User: What is the target, and where does the binder sit on it?

Expert: The target is a nuclear transport factor 2 family protein from Alphaproteobacteria. The site is a largely hydrophobic patch of helices and strands, bordered by loops that carry prolines and aspartates. All structures and binding outcomes here are predictions from modelling, not measurements.

User: The target sequence is: MTGQELVDRYFGGMRNRDVETLLSLFVEDAVMILPDGRELAGRDAIRAMYGQLFSMQAPSPTPRTVIASESGVATEIEARLDDGTSRRTANFFQTDEDGRIRRLSIYKRG

My starting nanobody is: QVQLQESGGGLVQPGGSLRLSCAASGFTSGSYYLSWVRQAPGEGREWVSSIRAKTGATYYADSVKGRFTIARDNVKNTLYLLMDSLKSDDTAVYYCARIEVENGVFIVTYWGQGTQVTVSS

Co-folded model of the target and the binder:
Amino acid sequence: MTGQELVDRYFGGMRNRDVETLLSLFVEDAVMILPDGRELAGRDAIRAMYGQLFSMQAPSPTPRTVIASESGVATEIEARLDDGTSRRTANFFQTDEDGRIRRLSIYKRG
Amino acid sequence: QVQLQESGGGLVQPGGSLRLSCAASGFTSGSYYLSWVRQAPGEGREWVSSIRAKTGATYYADSVKGRFTIARDNVKNTLYLLMDSLKSDDTAVYYCARIEVENGVFIVTYWGQGTQVTVSS
């Protein structure tokens, strides 16, 4: 799976609120690092977070610039806030040899 | 400054009802949810319910749907959780929280101190 395919499937899954598609992109022992530094370890924790997120009908993020390598993908994301402003964040997807996510780090511009 | 203060916890029989309150001040604008999160003894924190600040839309965990109601009084700046048909496994410390969503994930930006709810016969 290429880096662009990963981005397309990840943000497509977010837009469609499709938990199973999202989980299929992660390895079993994957880790997410949230903007506040909190760590979600393993598919069960990641599934719970996305399930609750979709139950709350949160807005979907919009990916922008994508930079891919053999070991991962970096992308800038625009997040539209309820107050009409936008915020930029960044995802670093570290992938295995099959292109699945081992570690996803999410950063926000300060 | 953002401040969250819970009250209304206590001891209640199974099948009983309870209303929790959270005084929430210092909130101006932004993209957030006012939320209830609970923690049973020896367990992690479990999301219970949220109200989206901008729209007033309400959301519930499956475990509490039909039994709990979240409400907000914007004049008093108070968040409520009305709990009906209480069960022993609802026993927990209940926290009022401000949750922000960024890039498809939750961030808890403020926590209250918590209020104990005990459901026991």

I number each chain sequentially, without an antibody scheme, and call the best design so far the baseline. If it acquires Y33L, which way does binding move?

Expert: Downward, the predictions say. In CDR1, Y33 lies against target M56 and hydrogen-bonds to its backbone. Leucine has no hydroxyl to make that bond, a plausible cause, though the mutant cannot be placed reliably.

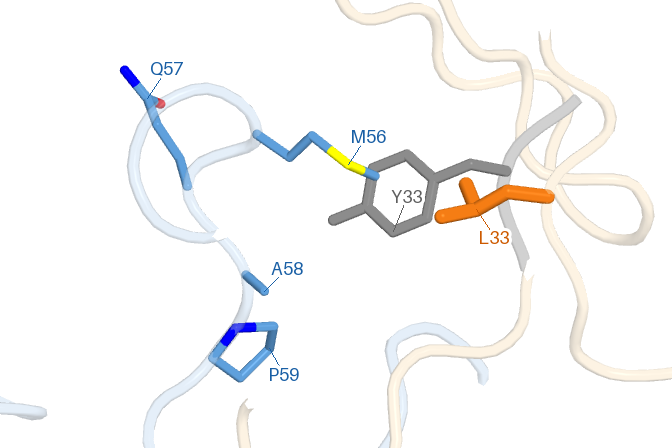
Y33L is shown near target M56, Q57, A58 and P59, with the old side chain gray, the new one orange and target residues blue. Here and below, any dashes link polar atoms that lie close in one sampled model; a bond that most other predictions lack is treated as absent in the text.

User: Does G104L do anything to binding at all?

Expert: Yes, it is predicted to weaken it. G104 in CDR3 just grazes target M14, M49, Y50, L53 and P61. These hydrophobic neighbours might suit leucine, but it may lack the room or glycine's backbone freedom. The mutant's structure is too uncertain to tell.

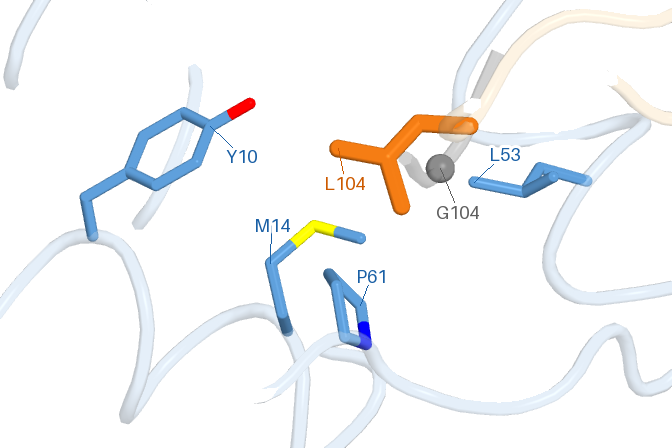
G104L is shown among target Y10, M14, L53 and P61.

User: I'm deciding whether to order Y59W. Does it bind better or worse than the baseline?

Expert: Worse; predicted binding drops. Y59 in CDR2 rests against target M56 and Q57. Tryptophan's larger ring may fit poorly there, but no dependable model of its contacts is available.

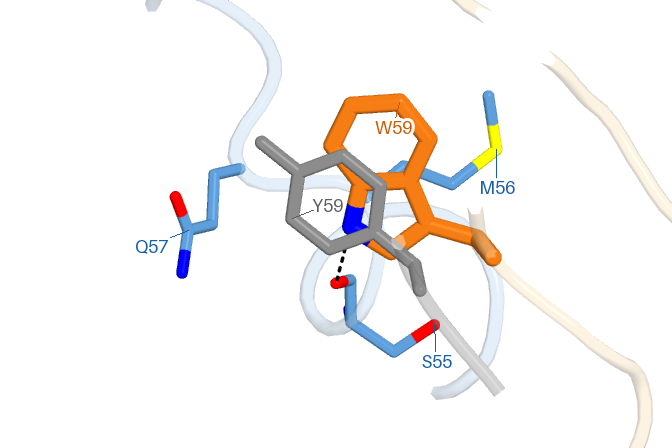
Y59W is shown beside target S55, M56 and Q57.

User: Suppose the baseline acquires I107V. Where does binding go?

Expert: Probably nowhere; the prediction stays flat. I107 in CDR3 contacts target P35 and D36. The shorter valine keeps only D36, suggesting that the proline contact is dispensable here. The baseline keeps isoleucine.

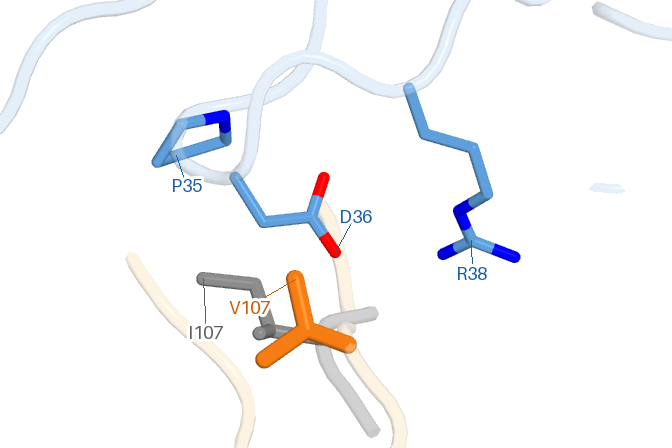
I107V is shown beside target P35, D36 and R38.

User: Does I107N have any effect?

Expert: Not really, it is predicted to be neutral. Asparagine only brushes target P35, D36, R38 and K108, and binder N103 loses its packing against target I106. Close hydrophobic contact from position 107 seems unnecessary in this baseline, which stays unchanged.

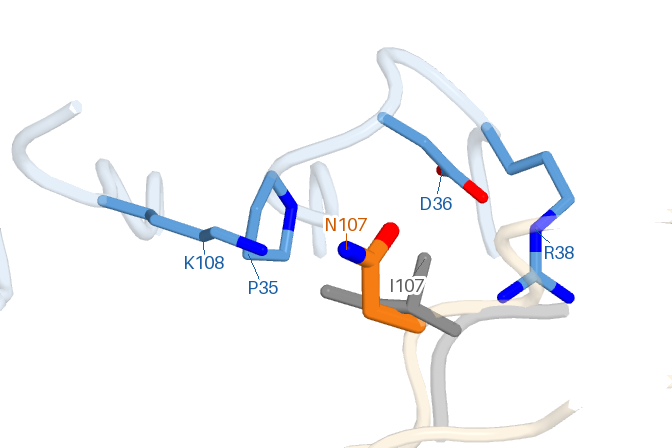
I107N is shown with target P35, D36, R38 and K108.

User: Would a mutant with both S31T and K54S bind better or worse?

Expert: Better; predicted binding improves, and this becomes the baseline. In CDR1, S31 touches target L81 and D82, whereas T31 concentrates on D82, hydrogen-bonding to its backbone and side chain. In CDR2, S54 trades the lysine's bond to the D82 backbone for one to its side chain. Short hydroxyl groups appear to suit this carboxylate, though neither mutation can be credited alone.

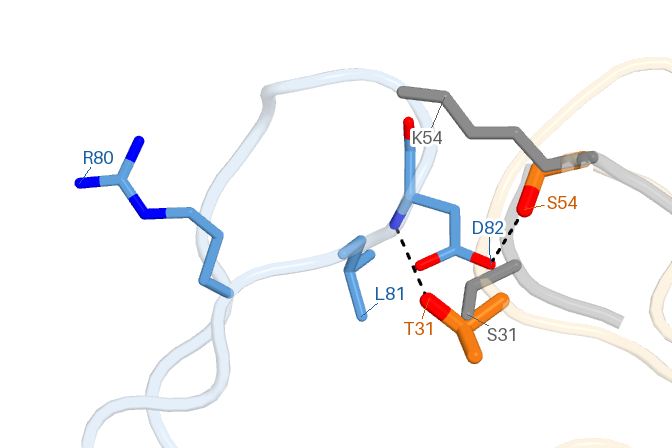
S31T and K54S are shown around target R80, L81 and D82.

User: If that baseline acquires N103G, which direction does binding take?

Expert: Sharply upward in the predictions, so G103 is carried forward. N103 in CDR3 contacts the target's strand residues I77, T89 and I106, and hydrogen-bonds to T89 and N91. Glycine hardly reaches any of them. Meanwhile, binder E102 gains contact with target P35 but loses its packing and salt bridge with K108.

The contacts alone do not explain the gain. Perhaps burying a polar amide costs more than its hydrogen bonds repay, or glycine relieves strain in the loop.

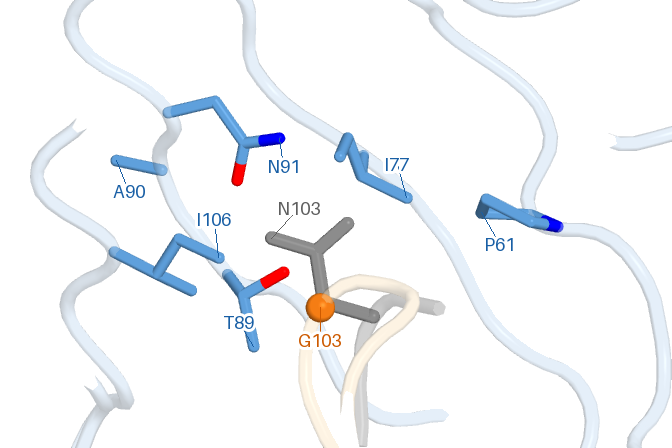
N103G is shown near target I77, T89, N91 and I106.

User: Does G30K change binding at all?

Expert: Yes, it is expected to weaken it. G30 in CDR1 skims target D82 and D83. Lysine settles against D83, and binder S50 gains contact with target M56, but binder T31 loses its bond to the D82 side chain. That loss may outweigh any benefit of a positive charge near the acidic loop.

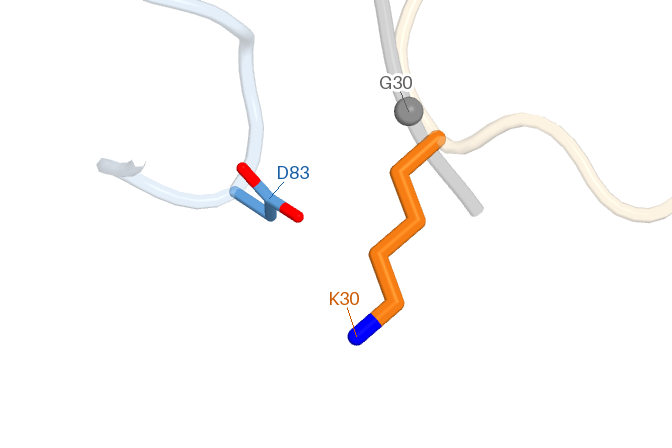
G30K is shown beside target D83.

User: I'm considering ordering Y59I with I107L. Better or worse?

Expert: Far worse, by prediction. Binder Y59 now spans target S55, M56 and Q57, while isoleucine reaches only M56. At binder position 107, leucine keeps target L34 and P35 but loses D36, and binder E102 comes away from P35. Losing the broad aromatic ring is a plausible cause, but the two effects cannot be separated.

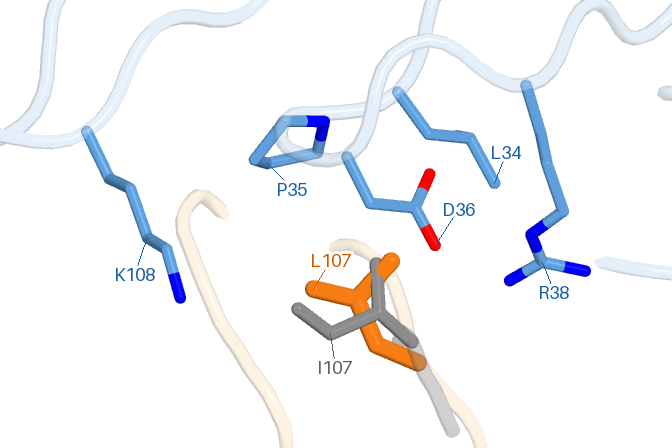
I107L is shown with target L34, P35, D36, R38 and K108.

User: With S29V and G30S together, which way would binding move?

Expert: Downward, according to the model. Both CDR1 positions remain peripheral: residue 29 still grazes target D83, while the faint contacts of residue 30 shift from target D82 and D83 to L81, D82 and R87. Binder I107 also loses target P35. These small changes offer no clear explanation.

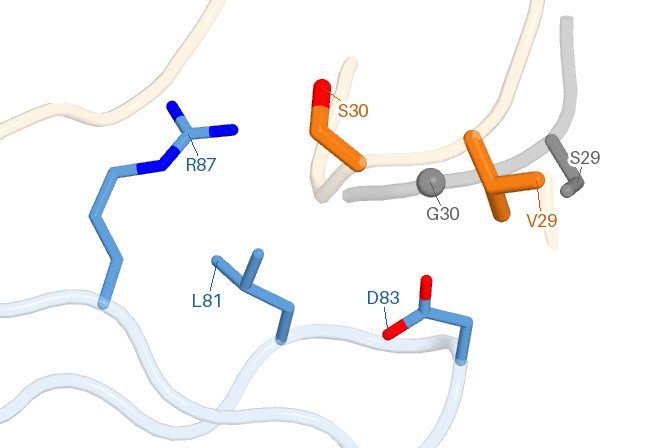
S29V and G30S are shown near target L81, D83 and R87.

User: Does R52H do anything?

Expert: Yes, it greatly weakens predicted binding. R52 in CDR2 lies against target P59 and forms a salt bridge with D82. Histidine, shorter and mostly uncharged, offers only a hydrogen bond to D82. Binder T31 also loses its packing and side-chain bond with D82, and binder Y33 its bond to target M56. Arginine may therefore help hold the neighbouring contacts in place.

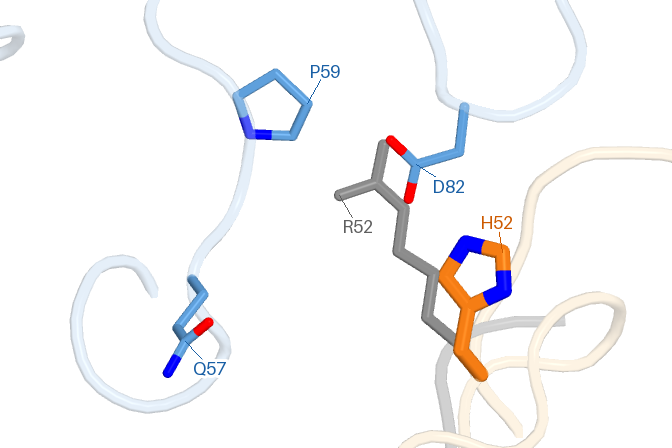
R52H is shown with target Q57, P59 and D82.

User: If I order I107H, should I expect better or worse binding?

Expert: Worse; computed binding falls. Histidine keeps target P35 and D36 but loses the isoleucine's contact with L34. Binder E102 leaves target P35 and regains its packing and salt bridge with K108. Since asparagine is tolerated in the starting design, the ring's shape may matter more than its polarity.

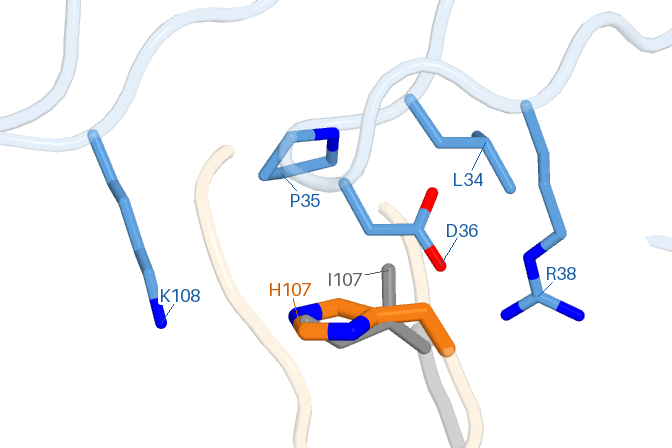
I107H is shown beside target L34, P35, D36 and K108.

User: Imagine adding Y59Q and V105M. Where does binding head?

Expert: Steeply downward, the model predicts. Glutamine keeps the tyrosine's contacts with target S55 and M56 but loses Q57. V105 in CDR3 nestles among target L34, P35, M49 and I106; methionine gives up P35 and extends to M32 and Y50. The cause could be the missing ring, crowding by the longer methionine, or both.

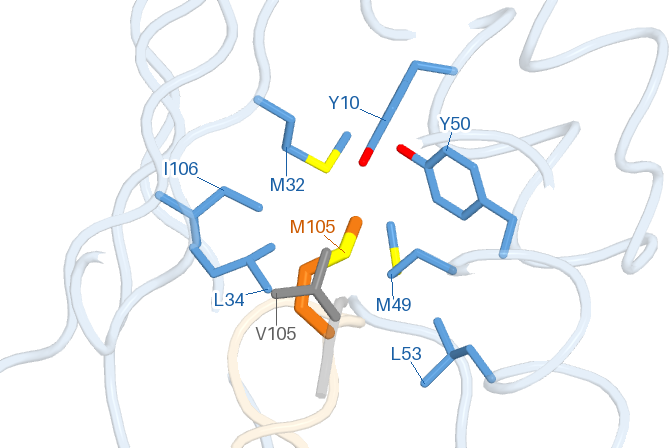
V105M is shown among target M32, L34, M49, Y50 and I106.

User: Does S50D make any difference?

Expert: Yes, modelled binding weakens. S50 in CDR2 scarcely reaches target M56. Aspartate presses against it and hydrogen-bonds to target Q52, but the binder's framework residue W47 loses contact with S55 and M56. The new interactions seem to displace more useful packing.

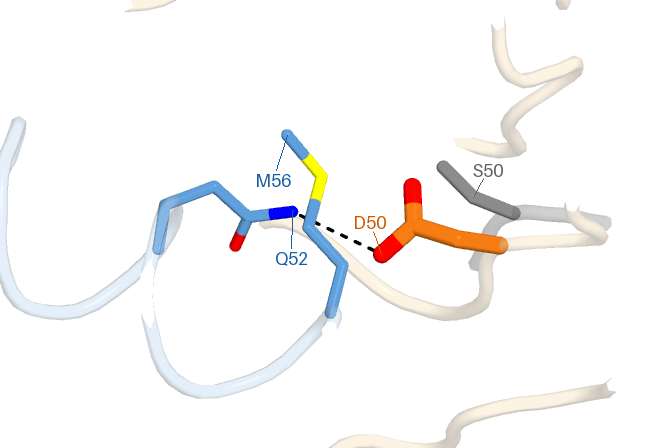
S50D is shown beside target Q52 and M56.

User: Is the Y33H mutant better or worse than the baseline?

Expert: Much worse; predicted binding drops heavily. Histidine only brushes target M56 and lacks the tyrosine's bond to its backbone. Binder T31 also loses its bond to the target's D82 side chain, while binder R52 and E102 lose target P59 and P35, respectively. Together with Y33L, this suggests that tyrosine's reach and hydroxyl matter.

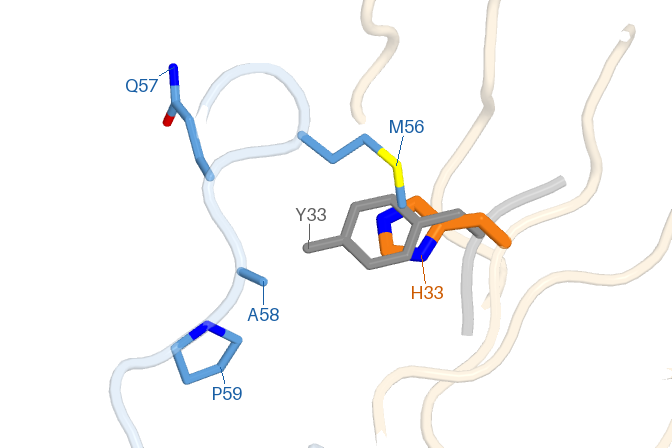
Y33H is shown near target M56, Q57, A58 and P59.

User: If the baseline takes on S29T, which way does binding move?

Expert: Probably nowhere; it is predicted to stay level, and serine is kept. Either residue makes only glancing contact with target D83, so the added methyl group apparently has little to act on.

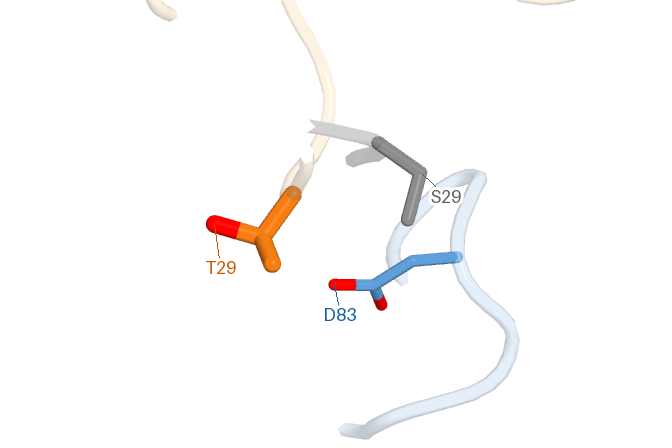
S29T is shown beside target D83.

User: Does S50M affect binding?

Expert: Yes, it is predicted to weaken it greatly. Unlike serine, methionine fits closely against target Q52 and M56. Binder W47 gains a hydrogen bond to target Q52 but again loses S55 and M56, and binder R52 loses target P59. Both a charged and a hydrophobic replacement disturb W47, which points to size as the problem.

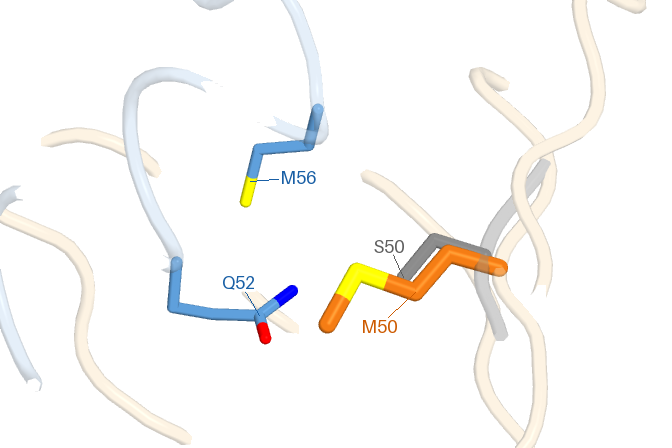
S50M is shown with target Q52 and M56.

User: I'm weighing an order for F106P. Does it bind better or worse?

Expert: Better; predicted binding improves, and the mutation joins the baseline. F106 in CDR3 contacts the target's helical residues M49, Q52, L53 and M56, and proline keeps all but M56. No added contact at this position explains the gain, but proline's constrained backbone may hold the loop in a suitable shape.

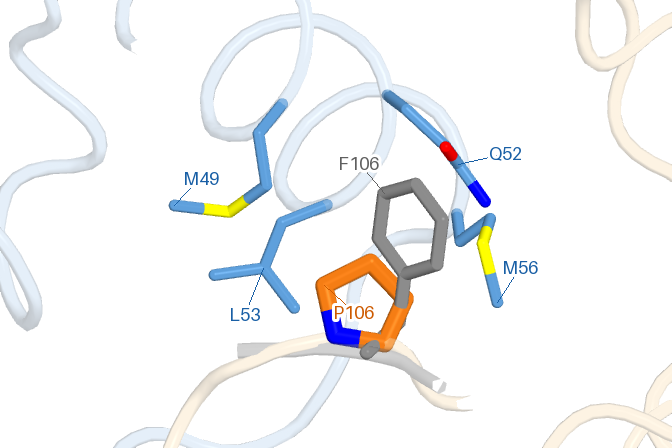
F106P is shown against target M49, Q52, L53 and M56.

User: Which design comes out best overall?

Expert: The one carrying S31T, K54S, N103G and F106P. It is predicted to bind far better than the start, with a confidently modelled interface.

Its sequence is: QVQLQESGGGLVQPGGSLRLSCAASGFTSGTYYLSWVRQAPGEGREWVSSIRASTGATYYADSVKGRFTIARDNVKNTLYLLMDSLKSDDTAVYYCARIEVEGGVPIVTYWGQGTQVTVSS

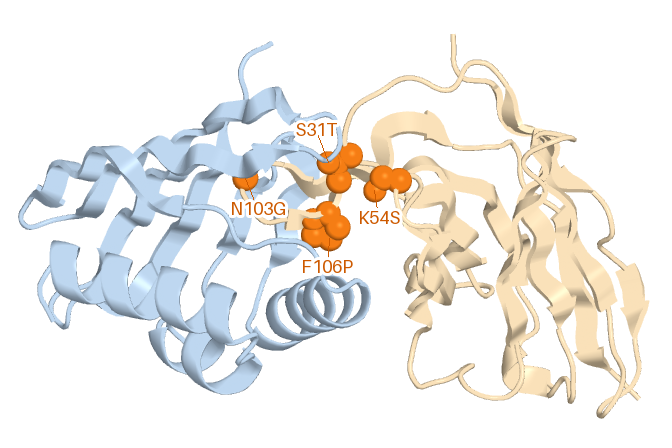
The whole final complex is shown with the target pale blue, the binder pale orange and the side chains that differ from the start as orange spheres.

User: So what does this target want from a binder?

Expert: Around target D82, the predictions favor an arginine supported by short hydroxyl side chains: binder R52, with T31 and S54 as a pair. Around target M56, they favor the aromatic binder residues Y33 and Y59, with a small S50 that leaves room for W47.

In CDR3, they favor glycines at 103 and 104 and proline at 106. Binder V101, V105 and P106 cover the hydrophobic patch, while E100 and E102 form salt bridges with target R87, although no mutant isolates those valines or glutamates. Binder position 29 tolerates threonine, and 107 tolerates valine or asparagine, at least in the starting design.

The predictions argue against replacing binder Y33, R52 or Y59, enlarging positions 30, 50 or 104, and putting histidine at 107. They favor preserving the contacts around target M56 and D82 over adding new ones at their expense.